# Tuning a minibinder against a bacterial ester cyclase

Target, a bacterial ester cyclase: MENNIAKNKEVVRTLLVDAMPHGNFDFIKEVVSKDAITQRAGFANLFISQGDAIPPRGNFLEWVEKGWKPLSESLTNQTVEVYDLMGDGNKVLMRYHMTAIHKNTFAGVPATGKKVEWDEIASIEFGEDGKIKSLWFMCEELKLALELGLKVIK

Starting binder, 69 residues: MIVLYIVKGRFYEVVKTEDGITVKQITKEEYHELAKQPGVELVLSIDDDDDNPPTPEEVAKAILKVLEN

Predicted starting complex, target first:
């Protein structure tokens, strides 16, 4: 149990700090179940409001291909600073700070060239096969939208 | 003054002058090109009440309220 927790924590750290920011998709596919479900509680309002077809809940590897890869072309030079990394049972929770350069259109805003930053929380669960089976993300999407110069109304 | 407004997956160009306000629904492609112009205000609505498109009057009212603040 405790050895698996430490191993799972290091998988999540590597996934979020290194593999995703640097596009190591071979690593991502190795550690994530092909049936893994993602749910993203941030950015969803921005995507849905623009009529994008990327749902806030769905297959994670499909989201990496259709959502994360294009996002990484718009928010480039990503860095991740870990604030908290905790594990219990089959779950790992990580709180972290993101920075990026706004290099291409994101959320309807053309490239500004600005450095942007926001915090995220990920809650990640491992299956019995030792692979990630579900991911939940929340981020400061309003903070990011305002940094980019959007006015947001209801 | 030119405001670009996104609401319920639809894009609008709103032009306010001393003579009044005009609202034109535009394509996503037109939005993308217009958004590159300096001095354009970008407004995003997170309205999720229904799928019905807003009327031009509703768009104008929403944007006038934004410009007051």

The site combines a target strand (K151 to I153), a helix carrying S49 and Q50, and a loop around G108 to P110. Binder strand 4 pairs with the target strand through backbone hydrogen bonds, while binder helix 1 meets the loop. All structures and binding changes here are computer predictions, not measurements.

Each mutant is built on and compared with the baseline, the best design so far, and its substitutions are kept only if it becomes the new baseline. Residues belong to the binder unless labelled as the target's.

## The paired strand and its flanks

The first mutant is K28Q/L44K. K28 in helix 1 forms a salt bridge with target D52. L44 in strand 4 packs against target S49 and L150, and its backbone bonds to target K151 and I153. The predicted outcome is a large loss of binding. The model finds no reliable pose, so new contacts can't be read. Removing a charge pair and pushing lysine into a largely nonpolar spot could both be costly.

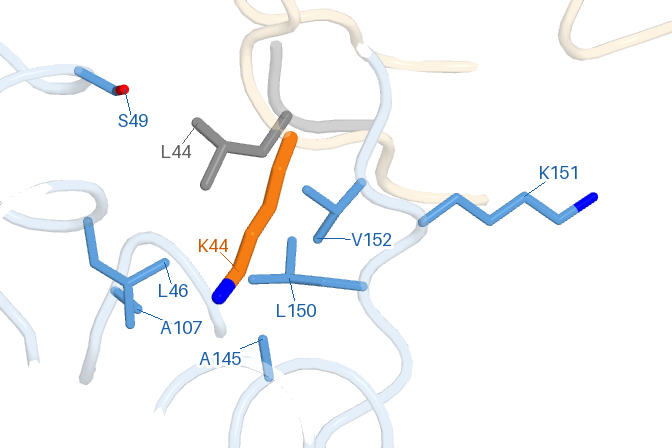
L44K near target S49 and L150, with the variant laid onto the earlier pose, the old side chain gray, the new one orange and target residues blue. Here and below, any dashes link polar atoms that lie close in one sampled model; some don't hold up in repeat predictions, and the text doesn't count them.

In Y5H/Y31F, Y5 in strand 1 starts against target I153, while Y31 in helix 1 rests on target G108 and hydrogen-bonds to its backbone. This variant looks like a worse binder in the prediction. H5 keeps its contact, but F31 only grazes target A107. The binder shifts, gaining a few contacts but losing the K28 salt bridge, I6's contact with target Q50 and the backbone bond from G9 to target S49. The missing tyrosine hydroxyl may have been an anchor, though Y5H could contribute.

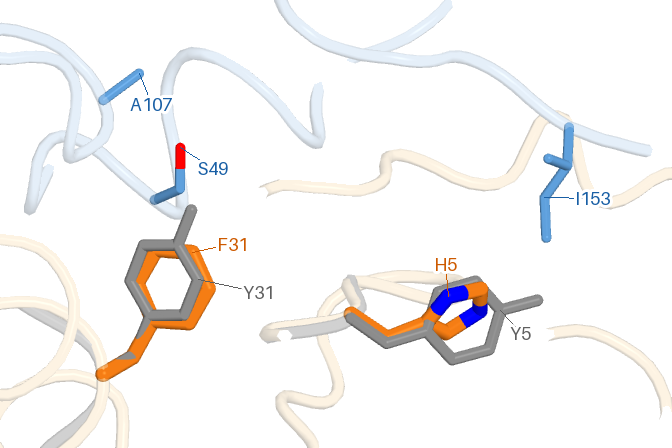
Y31F and Y5H with target S49, A107 and I153, the old binder laid onto the new pose.

I6H/L42I/L44W/S45A changes I6, which lies against target Q50, and three strand 4 residues. Besides L44, these are L42, which touches target V109 and pairs with target K151, and S45, whose backbone bonds to target S49. Against the baseline, predicted binding is far weaker. No dependable pose emerges. Tryptophan may be too big for position 44, but four substitutions leave the cause open.

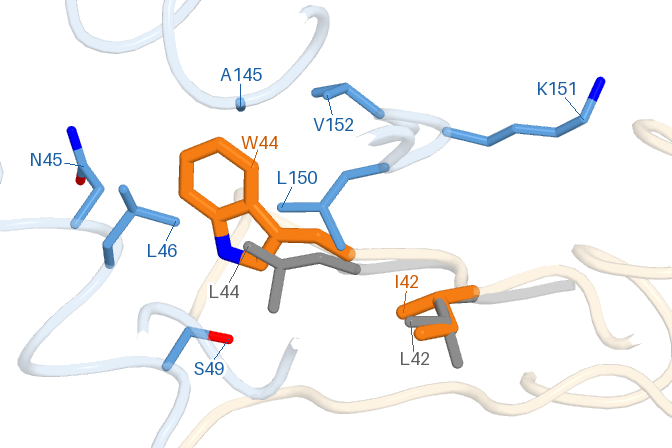
L44W and L42I near target L46, S49, L150 and K151.

L44D/V66A replaces the same leucine beside target L150, along with V66, a helix 2 residue touching target I153. Due to this pair, the modelled interaction is severely undermined, and the binder has no clear placement. Aspartate would be expensive to bury there, and alanine would cover less of the target's isoleucine.

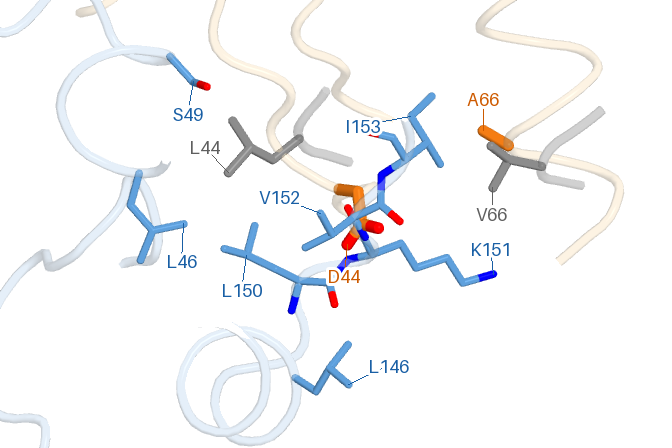
L44D and V66A near target L150 and I153, with the variant laid onto the earlier pose.

I6M/L44I alters the residue on target Q50 and the one on target S49 and L150. In this variant, the binder's predicted hold is stronger, and it becomes the baseline. I44 keeps the backbone bonds and old packing while adding target L46 and V152. M6 reaches target G108. F11 now meets target Q50 and V43 meets target K151, although K36 eases off target P110. Isoleucine suits strands and flexible methionine adapts to uneven surfaces, so either could be helping.

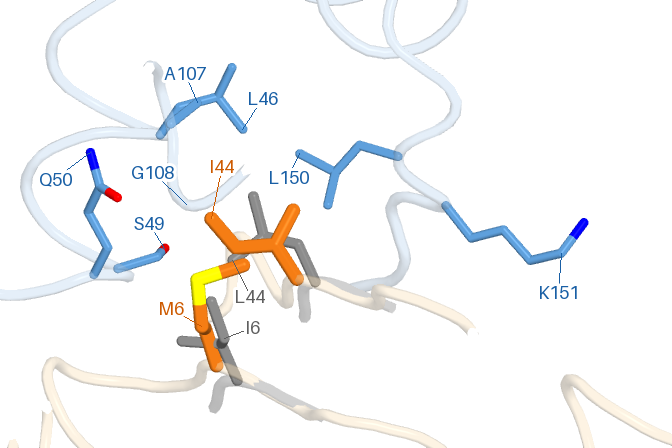
L44I and I6M among target L46, S49, Q50, G108 and L150.

## Helix 1 and the rim of the site

K36M/S45G changes a helix 1 lysine now just brushing target P110, and the serine whose backbone bonds to target S49. The computed outcome is a loss of binding. M36 settles on the proline, but G45 loses the hydrogen bond, and I46 comes away from target K154. Glycine's flexibility may loosen the strand by more than the new contact repays.

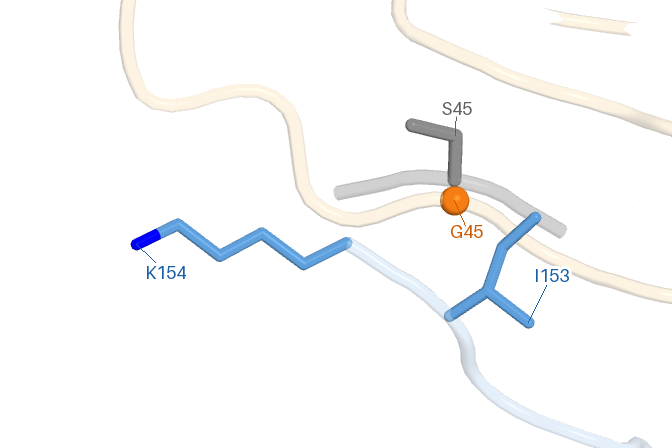
S45G beside target I153 and K154.

V7T/H32L involves two peripheral residues: V7 in strand 1 skims target S49, and H32 in helix 1 skims target T105. The variant looks like a poorer binder in the model. T7 remains marginal and L32 packs against target G108, while V66 loses target I153. These contacts don't clearly explain the drop.

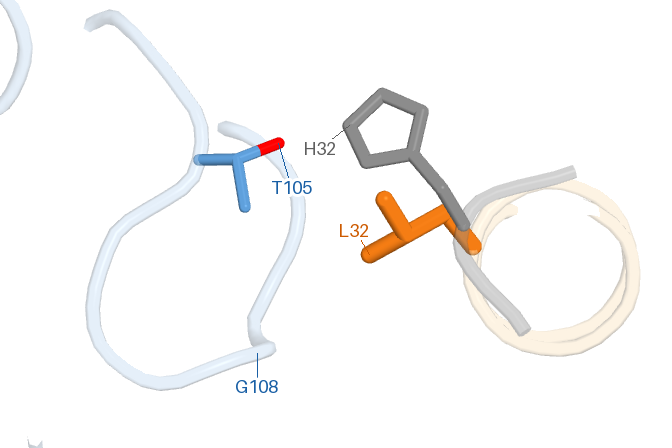
H32L with target T105 and G108.

H32F/S45V revisits the histidine near target T105 and the serine bonded to target S49. Compared with the baseline, predicted binding is weaker. F32 lies against target T105 and G108, K36 regains target P110, and I63 reaches target I153. However, V45 loses the serine's bond, Y31 loses its hydrogen bond, and Y5 and M6 lose their packing. The added bulk seems to trade established contacts for less useful ones.

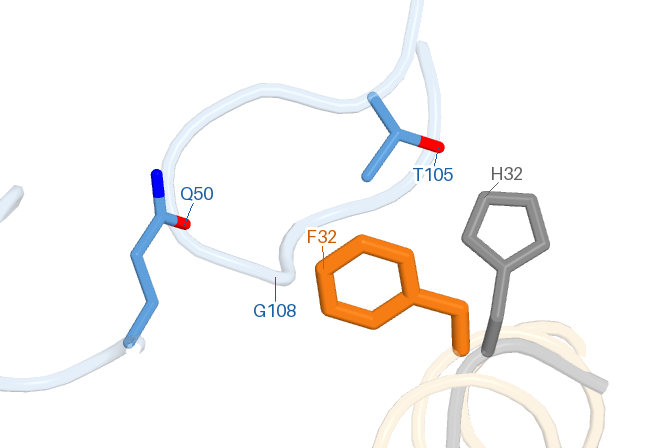
H32F near target Q50, T105 and G108.

## Side chains along strand 4

K8R/V43I changes a loop lysine that grazes target I48 and S49, and a strand 4 valine resting on target K151 and I153. Due to these substitutions, the predicted interaction is undermined. Both new residues keep the same contacts, so the reason isn't evident. Position 43 may have little room for an extra carbon.

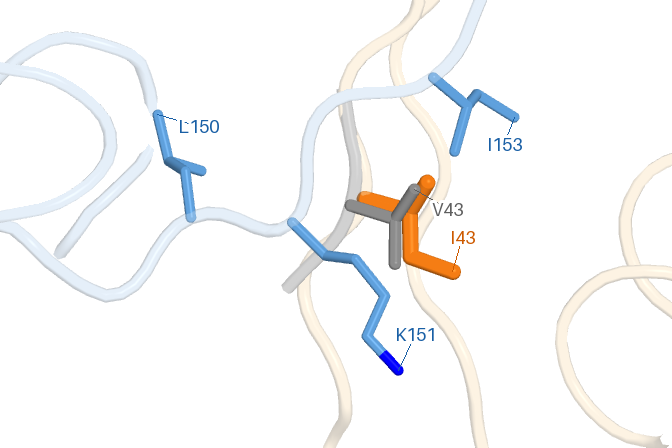
V43I with target L150, K151 and I153.

In Y5W/I44H, the outgoing tyrosine touches target I153, and the isoleucine sits among target L46, S49, L150 and V152. The binder's modelled hold is much weaker, with no trustworthy pose. A polar ring probably fits that pocket poorly, and the larger W5 may add crowding.

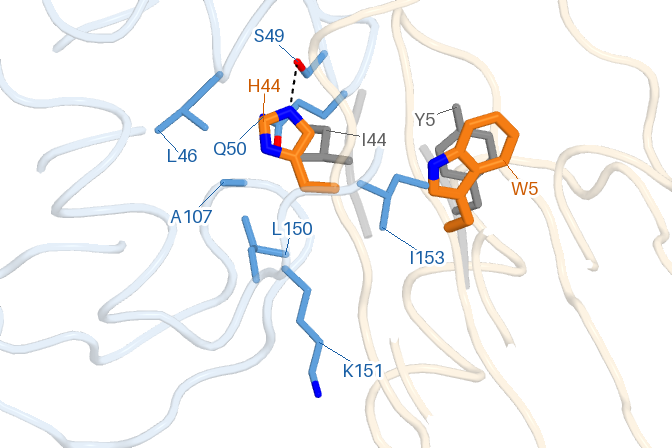
I44H and Y5W near target L46, S49, L150 and I153.

V43Y/I44Q replaces the valine on target K151 and I153 together with its neighbor in the pocket. The predicted result is a large loss of binding, and the model can't place the binder with confidence. Glutamine brings an amide that needs hydrogen-bond partners, while tyrosine needs far more space than valine. Either could disturb the strand pairing.

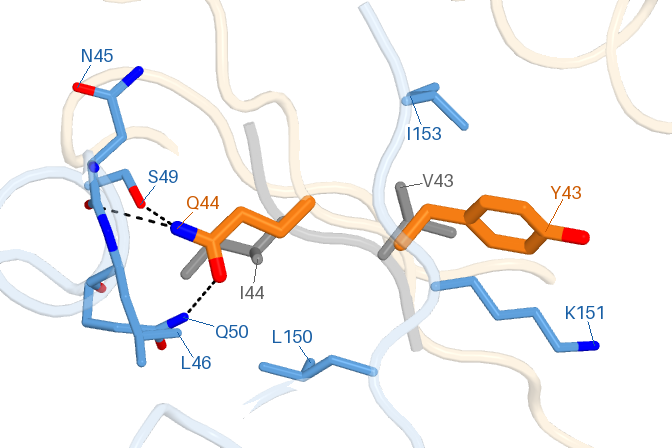
I44Q and V43Y near target L46, S49, L150, K151 and I153.

I44L/P56K restores leucine to the pocket and changes a helix 2 proline with no lasting target contact. In the prediction, this variant looks neither better nor worse, so the baseline stays. L44 keeps the backbone bonds and target S49 and L150 but gives up target L46 and V152. V43 loses target K151, and K56 makes no steady contact. Leucine thus seems acceptable here, hinting that I6M mattered in the earlier gain.

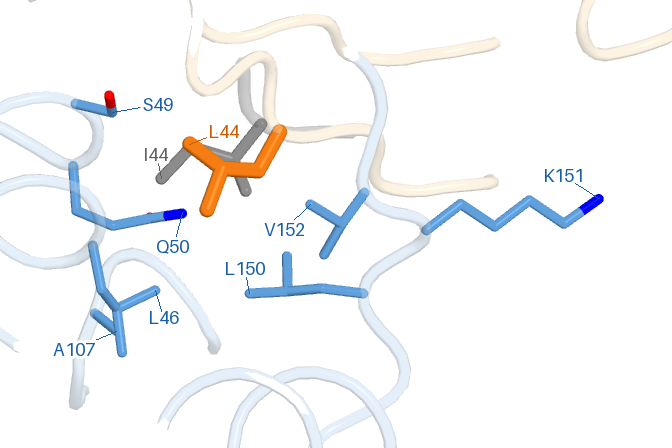
I44L among target L46, S49, L150 and V152.

Y31F/L42W changes the tyrosine bonded to target G108 and the leucine on target V109. Relative to the baseline, computed binding is far weaker, and no convincing pose remains. The hydroxyl is gone again, and tryptophan may overfill the space beside the same target loop.

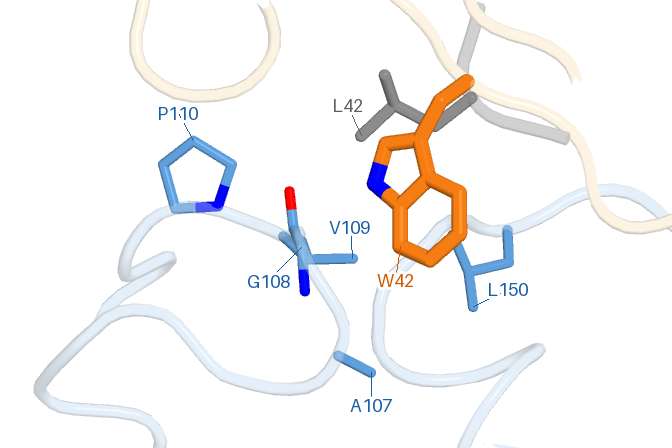
L42W near target G108, V109, P110 and L150.

V43L/I44L swaps the valine on target K151 and I153 and the isoleucine beside target L150. Due to this pair, the predicted interaction is badly undermined, leaving the pose uncertain. Since I44L was tolerated alongside P56K, suspicion falls on V43L. Leucine is longer than valine and less inclined to form strands, and losing two adjacent beta-branched residues may compound the effect.

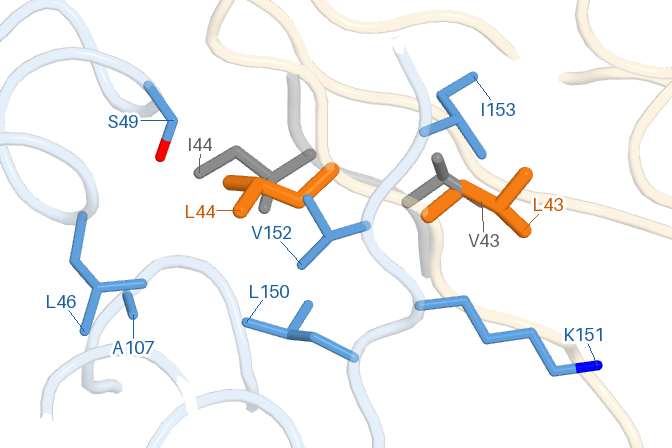
I44L and V43L near target L150, K151, V152 and I153.

K8Y/L42V replaces the lysine at the edge of target I48 and S49, and the leucine on target V109. In this variant, the expected hold is much weaker, with no reliable placement. Valine may be too short to reach the target loop, though tyrosine at position 8 could also interfere.

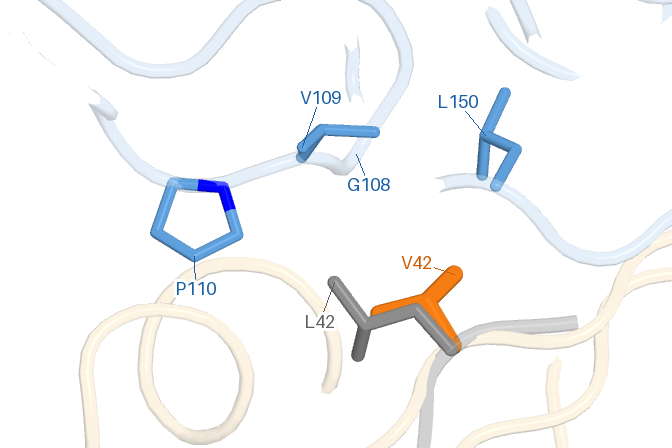
L42V near target V109, P110 and L150.

## Around the target strand and the P110 loop

D47G/A62K changes a loop aspartate that just brushes target K154 and a helix 2 alanine that just brushes target I153. The predicted outcome is a gain in binding, and both are carried forward. K62 packs against target I153, presumably using the hydrocarbon part of its side chain, while G47 stays marginal. K28 gains a hydrogen bond to the backbone of target Q50, and I46 trades target K154 for target N45. Longer reach at 62 or a freer loop at 47 could be responsible.

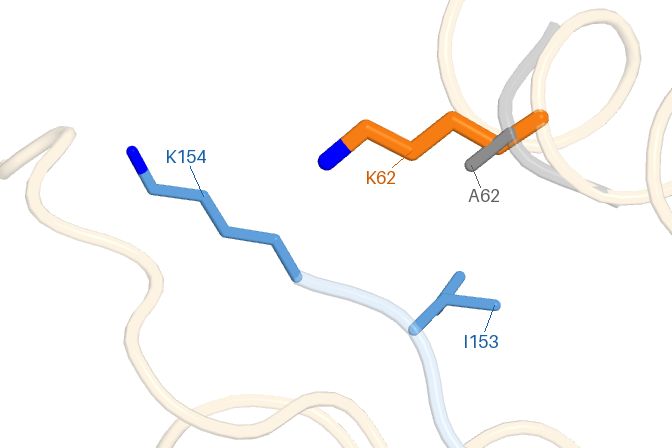
A62K with target I153 and K154.

In H32L/K36M/E41I/L42F, the first three residues have only glancing contacts: H32 with target T105 and G108, K36 with target P110, and E41 by now with target K151. L42 rests on target V109. The variant looks like a better binder in the model and becomes the baseline. F42 spans target V109 and P110 while keeping its backbone bond. M36 also covers the proline, I41 packs along target K151, and S45 adds a bond to the backbone of target K154. L32 stays peripheral. Broader nonpolar coverage is a plausible reason, though no substitution is isolated. H32L and K36M each appeared in a weaker mutant, so a combination's result can't be assigned to every member.

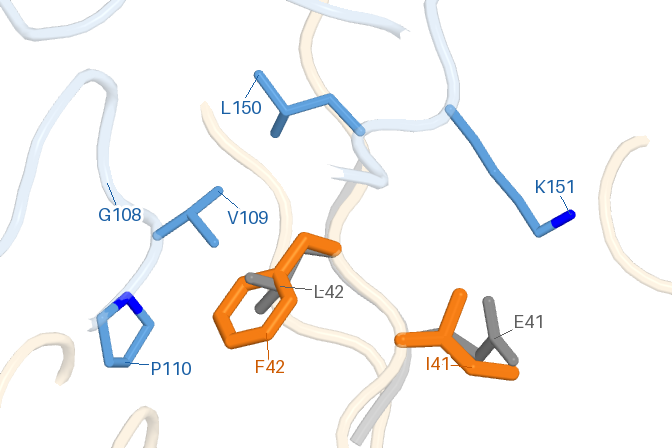
L42F and E41I with target V109, P110 and K151.

M6I/Y31G/D48W/K62M changes M6, now touching target Q50 and G108, and Y31, bonded to target G108. It also replaces D48, a loop residue skimming target K154, and K62 on target I153. Against the baseline, predicted binding is far weaker, without a dependable pose. Glycine removes both the ring and the hydroxyl at 31 and tends to destabilize helices, making it a likely contributor among the four.

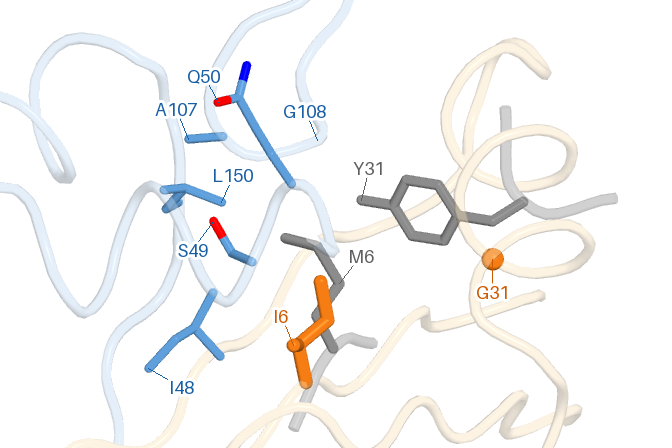
M6I and Y31G near target S49, Q50, A107 and G108.

## What this target wants from a binder

The best design carries I6M/H32L/K36M/E41I/L42F/L44I/D47G/A62K. It has a confidently modelled interface and is predicted to bind far better than the start.

Its sequence: MIVLYMVKGRFYEVVKTEDGITVKQITKEEYLELAMQPGVIFVISIGDDDDNPPTPEEVAKKILKVLEN

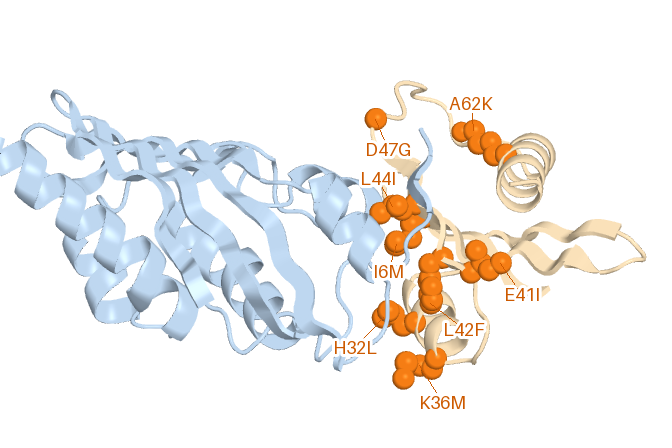
The final complex, with the target pale blue, the binder pale orange and side chains that differ from the start as orange spheres.

The predictions favor a strand whose positions 42, 44 and 46 pair with the backbone of target K151 and I153. Position 44 suits isoleucine or leucine, as every mutant with a charged, polar or aromatic residue there fares far worse. Valine is preferred at 43 and serine at 45. Position 42 works with leucine or, in the best design, phenylalanine over target V109 and P110, whereas mutants with valine, isoleucine or tryptophan there fare badly.

Around that strand, the models favor keeping Y31's hydrogen bond to target G108 and K28's salt bridge with target D52. Nonpolar packing completes the interface: M6 on target Q50 and G108, M36 on target P110, I41 on target K151, and Y5, K62 and V66 around target I153.

The predictions argue against burying polar groups at 44, enlarging 43, replacing S45 or Y31, and adding rim contacts that displace existing ones. Every mutant changes at least two residues, so each single-position preference is an inference.